# Mutating a minibinder against a SinR family protein

A histidine sits in a loop just after two consecutive tryptophans, offering a ring that can both pack and form hydrogen bonds. It marks the binding site on our target, a bacterial SinR family protein.

Target sequence: MTTYIVGYDLTRKDGHDYTNLIDALKGFPNWWHCLDSTWIIISNQTSVEIRDALMTHMHKDDRLLVAQHTGSAAWFGFNDNCSDWLRKNL

Starting minibinder, 90 residues: YRFLRRLSRRDRRELRRLLRYFRRLERRYGATFTVFPRRNGVTANFWNRRGRFVAIFDYDPDRRGRRMYIADRDDDWPFNAAALEAALAQ

Predicted complex (target, then binder):
Amino acid sequence: MTTYIVGYDLTRKDGHDYTNLIDALKGFPNWWHCLDSTWIIISNQTSVEIRDALMTHMHKDDRLLVAQHTGSAAWFGFNDNCSDWLRKNL
Amino acid sequence: YRFLRRLSRRDRRELRRLLRYFRRLERRYGATFTVFPRRNGVTANFWNRRGRFVAIFDYDPDRRGRRMYIADRDDDWPFNAAALEAALAQ
Repeated sequence: MTTYIVGYDLTRKDGHDYTNLIDALKGFPNWWHCLDSTWIIISNQTSVEIRDALMTHMHKDDRLLVAQHTGSAAWFGFNDNCSDWLRKNL
Repeated sequence: YRFLRRLSRRDRRELRRLLRYFRRLERRYGATFTVFPRRNGVTANFWNRRGRFVAIFDYDPDRRGRRMYIADRDDDWPFNAAALEAALAQ
């Protein structure tokens, strides 16, 4: 299981249904979403496989980054549930 | 919309009431929503005045369920108008 940070910019508010993107992100074995456009997910897939799976639910004008987390993290301003998850999994 | 023809009179009335409410939210918050048909209802994607994708509303007439996703929260909840408005106000 590898931990990834996933960020996106969604650009087509008038013409694209992003519900399937959200469903796909929640479909990972473990996920965190306490920022507007940033997720942390845990998966056995590679960053390329994750990018390819998510981009099928996105528009060509959107932006997506999938980056492996490698063990150093710090945070501020989250509630207890969000912070507890980060403590356990980062 | 072929799925609208399958809805009961009560469900059509309820959905029209919700859509009128959502249109008021666009005016009040400078927000945008877009409705997408589903096999068993509708989903709506919501964007705040800054162009950020902040919420999904699902209406399932078979279960008479109304569910929401709010971008900066870690759960799917029953429809909550105050939560939607707080998300749009950002």

All structures and binding effects here are model predictions, and experiments might show something different. Each mutant is built on the baseline, the best design so far, and compared with it. Mutations are always in the binder.

## I56Q, Y69R and D76Y

I56 rests against target T19 and I22. Y69 contacts target I22, K26, H33 and W39, hydrogen-bonding to the histidine, while D76 forms a salt bridge with target K26.

The prediction for this trio is that binding goes down. The mutant cannot be placed reliably. Polar replacements may suit the hydrophobic patch poorly, but the three effects are entangled.

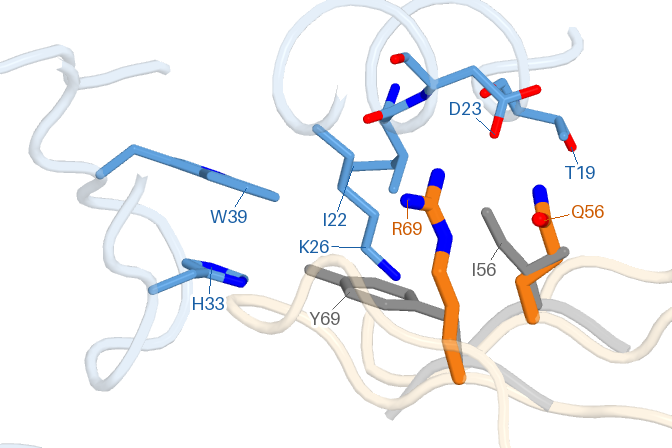
Y69R and I56Q overlaid on the baseline pose, with old side chains gray, new ones orange and target residues, including I22 and H33, blue. Only one of the repeated predictions is pictured each time, with dashes for its possible hydrogen bonds; a bond that most other predictions lack is treated as absent in the text.

## I56A

Here I56, on strand 3 beside target T19 and I22, shrinks to alanine. Swap in I56A and the design ends up a weaker binder in the model. Its pose is uncertain, though a methyl group probably cannot reach the surface that isoleucine covers.

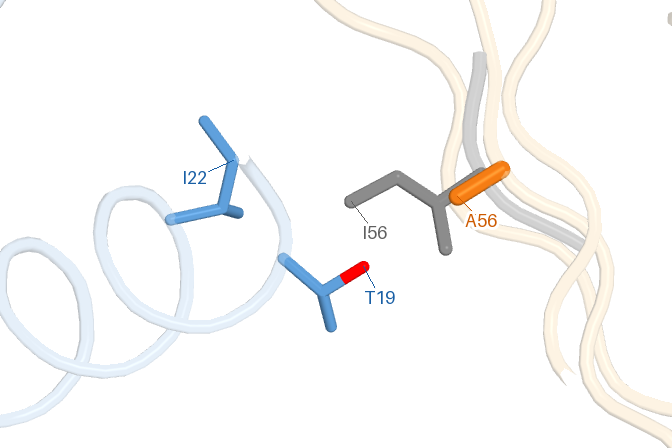
I56A overlaid on the baseline pose, near target T19 and I22.

## F36Y, N45Y and W47Y

F36 lies against target H16 and D17, N45 hydrogen-bonds to target T19 and the Y18 backbone, and W47 covers target L10, R12, K13 and Y18.

Against the baseline, the triple-tyrosine mutant loses on predicted affinity. No dependable pose emerges. A ring at position 45 might crowd the hydrogen-bonding site, but any of the mutations could be responsible.

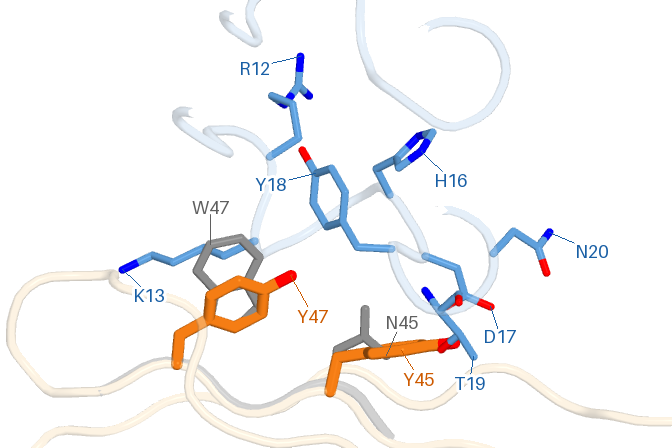
W47Y and N45Y overlaid on the baseline pose, near target R12, Y18 and T19.

## D74R

Loop residue D74 only grazes target W31 and N81. The bottom line on D74R is improved predicted binding.

Arginine hydrogen-bonds to target N30 and the W31 backbone and lies against that tryptophan, while binder R52 gains packing with target D36. Greater reach and hydrogen-bond donors, which aspartate lacks, likely explain the gain. D74R joins the baseline.

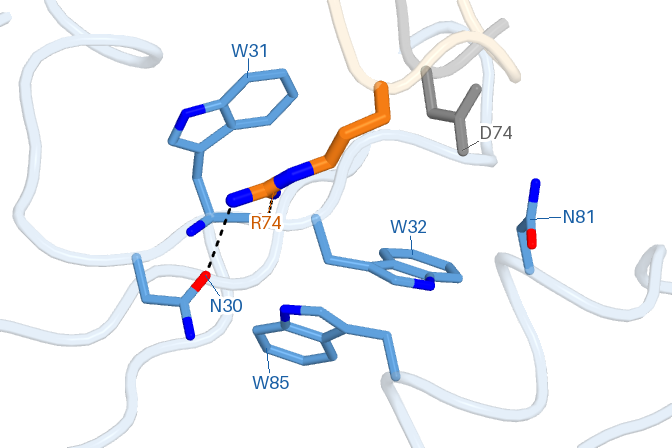
D74R with target N30, W31 and N81.

## W47F

In this baseline, W47 on strand 2 touches target L10, K13 and Y18. The binder with W47F is expected to bind less avidly than the baseline. Phenylalanine contacts target R12 and Y18, suggesting that the smaller ring leaves useful surface around L10 and K13 uncovered.

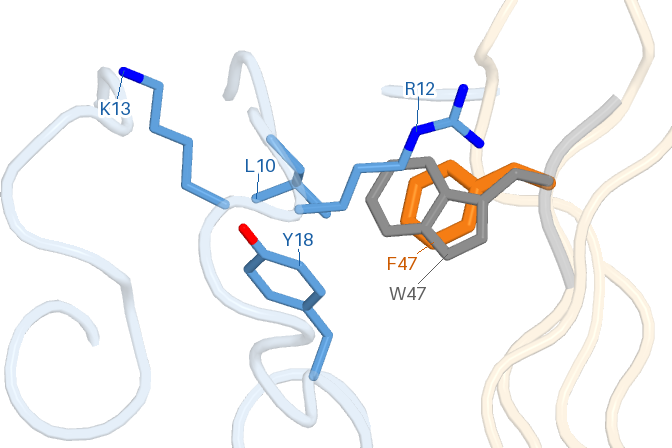
W47F with target L10, R12, K13 and Y18.

## R38N and R52E

R38 on strand 1 and R52 in a loop form salt bridges with target D17 and D36, respectively. For this pair, predicted binding goes down sharply.

The model finds no convincing placement. Removing two positive partners and putting a negative charge near an aspartate is a plausible cause, though neither mutation is isolated.

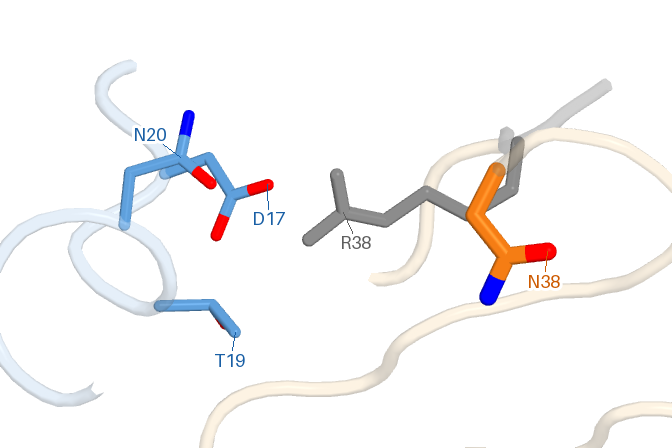
R38N overlaid on the baseline pose, near target D17 and T19.

## R38K

This mutation keeps the positive charge that R38 presents to target D17. Swap in lysine and the design ends up a much weaker binder by prediction. Without a trustworthy pose, contacts cannot explain why. Arginine's broad, forked tip may matter in this particular baseline.

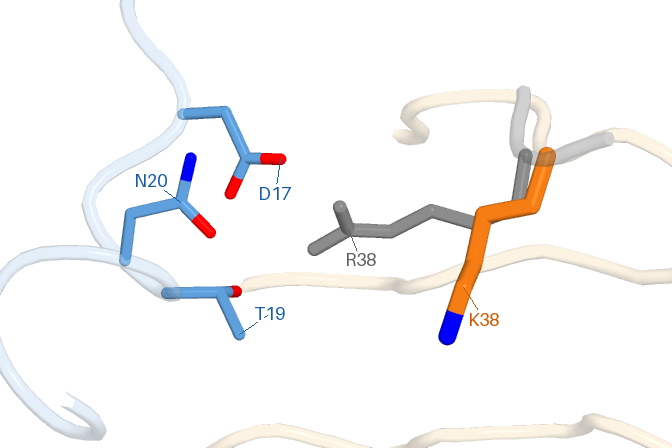
R38K overlaid on the baseline pose, near target D17 and T19.

## N45Q, G51D and Q90R

N45 now hydrogen-bonds to target D17, T19 and the Y18 backbone. Loop residues G51 and Q90 make no lasting contact. Against the baseline, this mutant wins on computed affinity.

Q45 keeps those bonds and adds packing against target Y18, D51 forms a salt bridge with target R12, and R90 merely brushes target D36. Binder I56 loses touch with target T19. The added packing and charge pair probably help, although their shares are unknown. All three mutations carry forward.

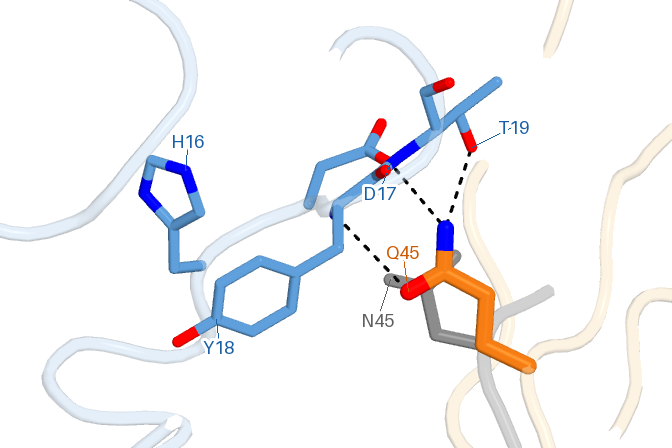
N45Q with target D17, Y18 and T19.

## Y69R and R74D

Y69 on strand 4 nestles among target I22, K26, W31 and H33, while R74 leans on target W31 and W85. The bottom line on this pair is far poorer predicted binding.

No reliable pose is found. Undoing the helpful D74R likely contributes, and losing the aromatic ring may add to the cost.

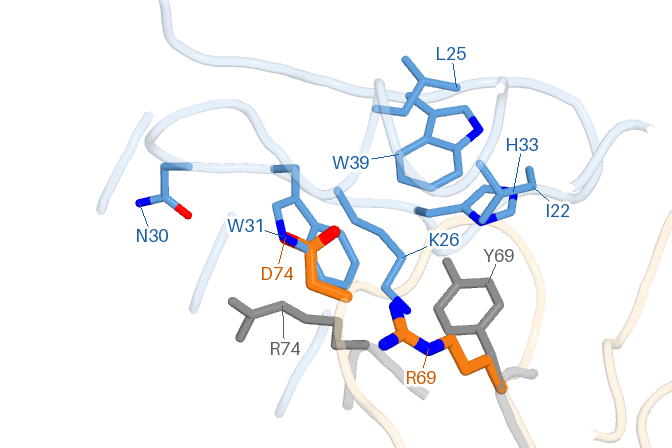
Y69R and R74D overlaid on the baseline pose, near target I22, W31 and H33.

## R38H and A71M

R38 pairs with target D17 and hydrogen-bonds to target T19, and loop residue A71 touches target H33. In the model, this mutant should bind less avidly than the baseline.

M71 reaches target I22 and makes a backbone hydrogen bond to H33, but H38 only skims target T19. Binder N48 and D72 also lose hydrogen bonds. The missing salt bridge may outweigh the extra packing.

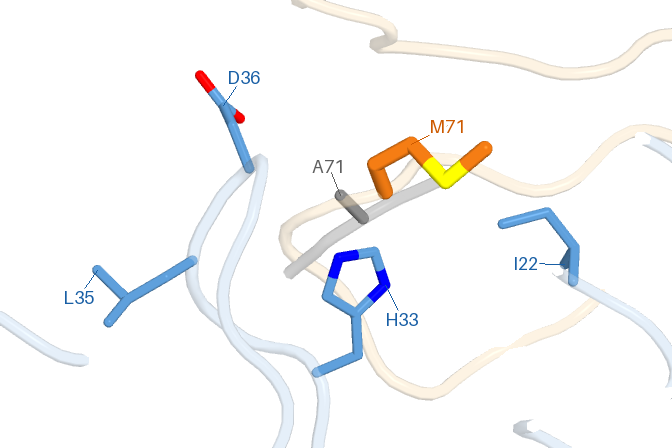
A71M with target I22 and H33.

## N48D

Loop residue N48 hydrogen-bonds to target D36. With N48D, predicted binding drops steeply. The new aspartate holds no stable contact with the target. Since the shape hardly changes, repulsion between the two negative side chains is the likely reason.

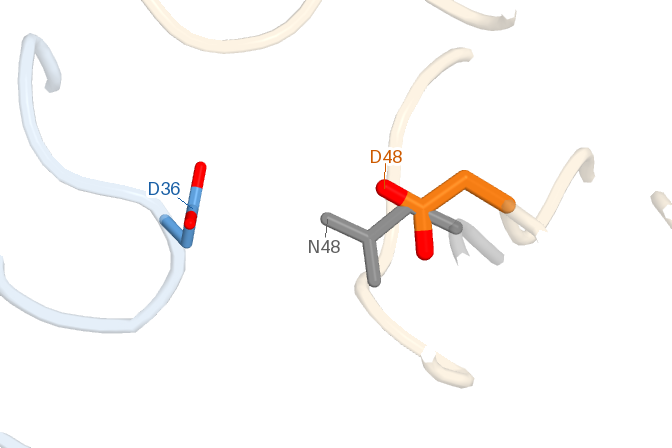
N48D with target D36.

## W47F and F53L

W47 currently covers target L10, R12 and Y18, while loop residue F53 touches only target I22. Swap in both smaller residues and the design ends up a stronger predicted binder.

F47 contacts target R12 and Y18, and L53 spreads across target L10, Y18 and I22. Leucine may cover what the smaller ring leaves exposed, which would explain why W47F fares differently alone. F53L is not tested separately, and both mutations enter the baseline.

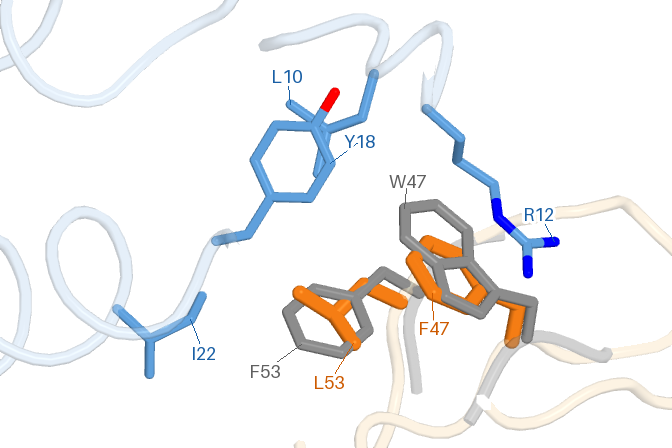
F53L and W47F with target L10, R12, Y18 and I22.

## R52P, Y69L and A71K

R52 rests on target D36, Y69 spans target I22, K26, W31, H33 and W39, and A71 meets target H33. Against the baseline, this mutant loses heavily on predicted affinity.

P52 touches target L10 and K71 gains a salt bridge with target D36, but L69 retains only target K26. Binder N48, R50 and V54 all let go of target D36. The new charge pair apparently cannot repay these losses.

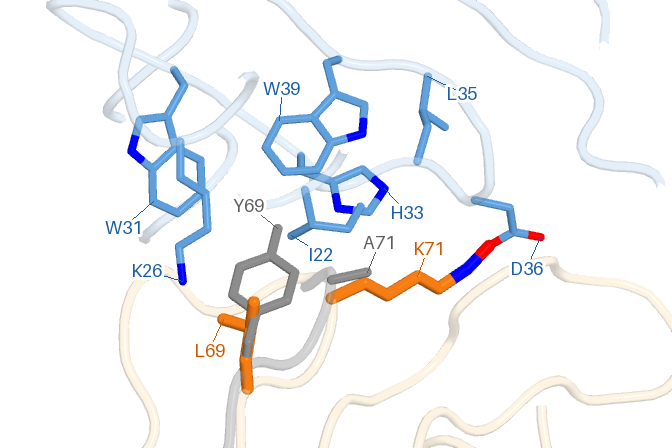
Y69L and A71K with target K26, H33 and D36.

## L7F and Y69F

L7 has no persistent target contact, whereas Y69 both packs and hydrogen-bonds to target H33. The bottom line here is poorer modelled binding.

F7 still makes no steady contact. F69 loses the hydrogen bond and its contact with target W31, although binder D72 picks up target C34. Position 69 is the likelier cause.

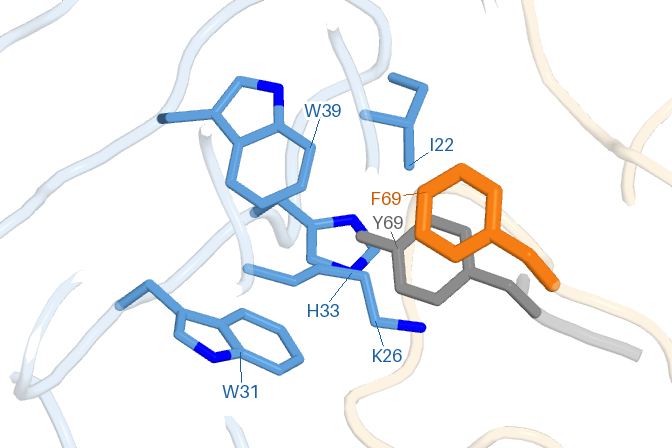
Y69F with target I22, W31, H33 and W39.

## Y69F

On its own, Y69F removes just the hydroxyl from the tyrosine that bonds to target H33. This mutant is predicted to bind less avidly than the baseline.

The ring keeps all its packing partners, but the hydrogen bond disappears and binder A71 slips off target H33. The hydroxyl therefore seems useful, perhaps also for positioning the neighboring loop.

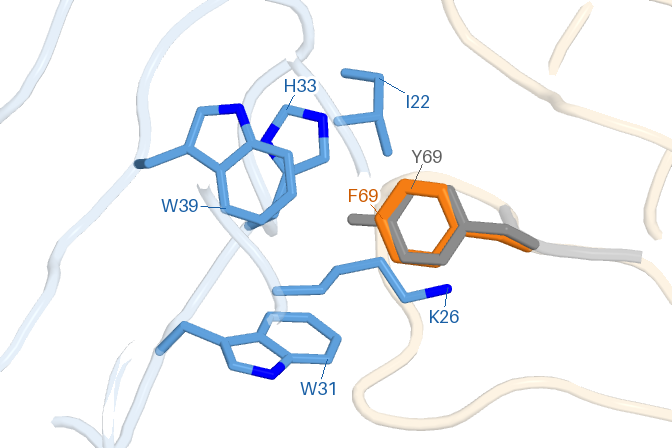
Y69F with target I22, K26, W31, H33 and W39.

## A71P

A71 sits against target H33, and proline would restrict its loop's backbone. With A71P, predicted binding stays about level.

Proline touches the same histidine and seems an adequate substitute. Binder N48 loses its hydrogen bond to target D36 at no evident cost. The baseline keeps alanine.

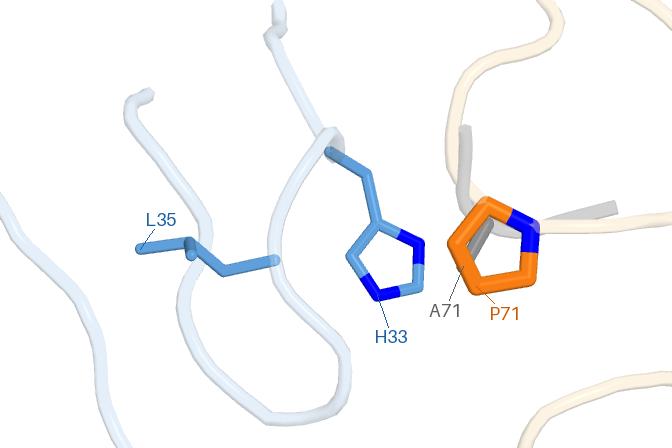
A71P with target H33 and L35.

## N48H

N48, the hydrogen-bond partner of target D36, becomes a bulkier histidine. Swap it in and the design ends up a far weaker binder in the model.

H48 scarcely reaches target D36. Binder R50 and D51 lose their salt bridges to target D36 and R12, despite new contacts from R50 to target R12 and D72 to target C34. Because A71P tolerates losing the N48 bond, wider disturbance of the loop is the likelier explanation.

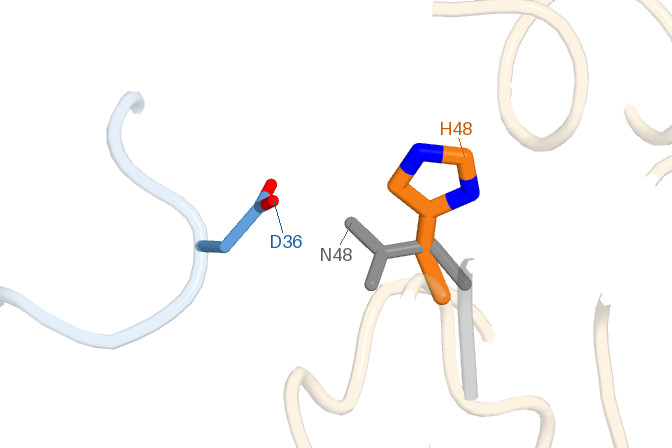
N48H with target D36.

## R38K and A71P

R38 engages target D17 and T19, and A71 contacts target H33. Against the baseline, this mutant roughly ties on predicted affinity.

K38 keeps the salt bridge, P71 keeps the packing and binder F36 gains target G15, while binder N48 and R50 lose their bonds to target D36. Lysine's earlier penalty apparently depends on context, through either the intervening mutations or the proline. Neither mutation is retained.

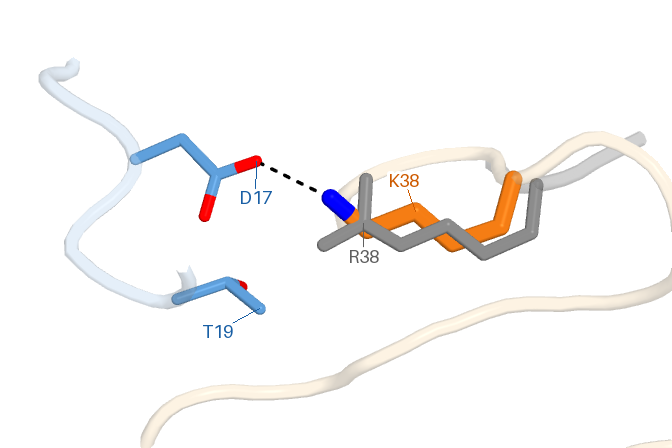
R38K with target D17 and T19.

## F36Y, Y69R and R74D

F36 contacts target H16 and D17, Y69 occupies the patch around target I22 and H33, and R74 bonds to target N30 and W31. The bottom line on this combination is much poorer predicted binding.

Y36 hydrogen-bonds to the target H16 backbone, R69 trades its packing for a salt bridge with target D23, and D74 hardly meets target W31. The new polar contacts probably cannot replace what positions 69 and 74 give up.

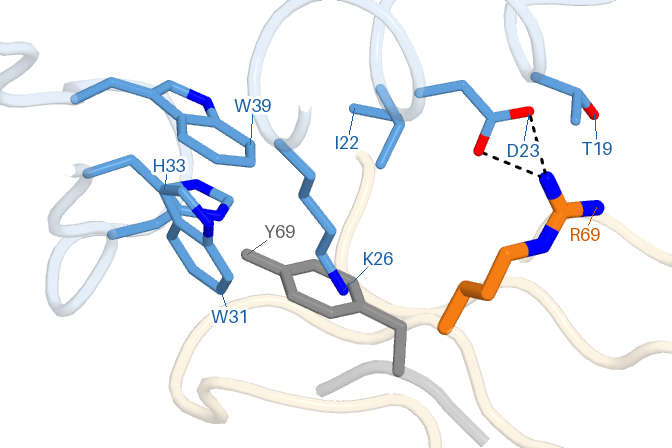
Y69R with target I22, D23, W31 and H33.

## The resulting design

The best design carries N45Q, W47F, G51D, F53L, D74R and Q90R. It is predicted to bind far better than the starting design, with a confidently modelled interface.

Its sequence: YRFLRRLSRRDRRELRRLLRYFRRLERRYGATFTVFPRRNGVTAQFFNRRDRLVAIFDYDPDRRGRRMYIADRRDDWPFNAAALEAALAR

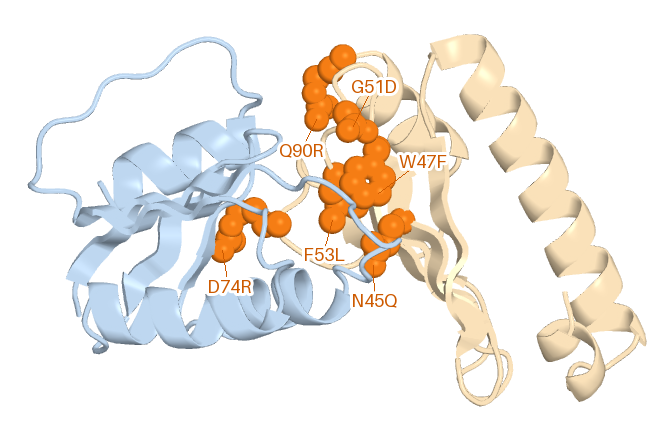
The whole complex, with the target pale blue, the binder pale orange and the mutated side chains as orange spheres.

## What this target wants from a binder

The predictions favor good coverage of the target's nonpolar surface. Tyrosine at binder position 69 supplies both a ring for the patch around target I22 and W39 and a hydroxyl for target H33. Isoleucine is preferred to alanine at 56, and F47 with L53 covers target L10, Y18 and I22.

Around this core, they favor complementary polar groups. Arginine at 74, reaching target N30 and W31, is the one gain traced to a single mutation. Position 38 suits a long, positive side chain facing target D17, most dependably arginine. Q45 beside target Y18 and D51 opposite target R12 belong to a favorable combination, and position 48 suits a small, neutral amide near target D36.

The predictions argue against acidic residues facing target D36, histidine at 48, replacing Y69, and shrinking W47 without compensation nearby. They also discourage giving up broad packing for a new salt bridge.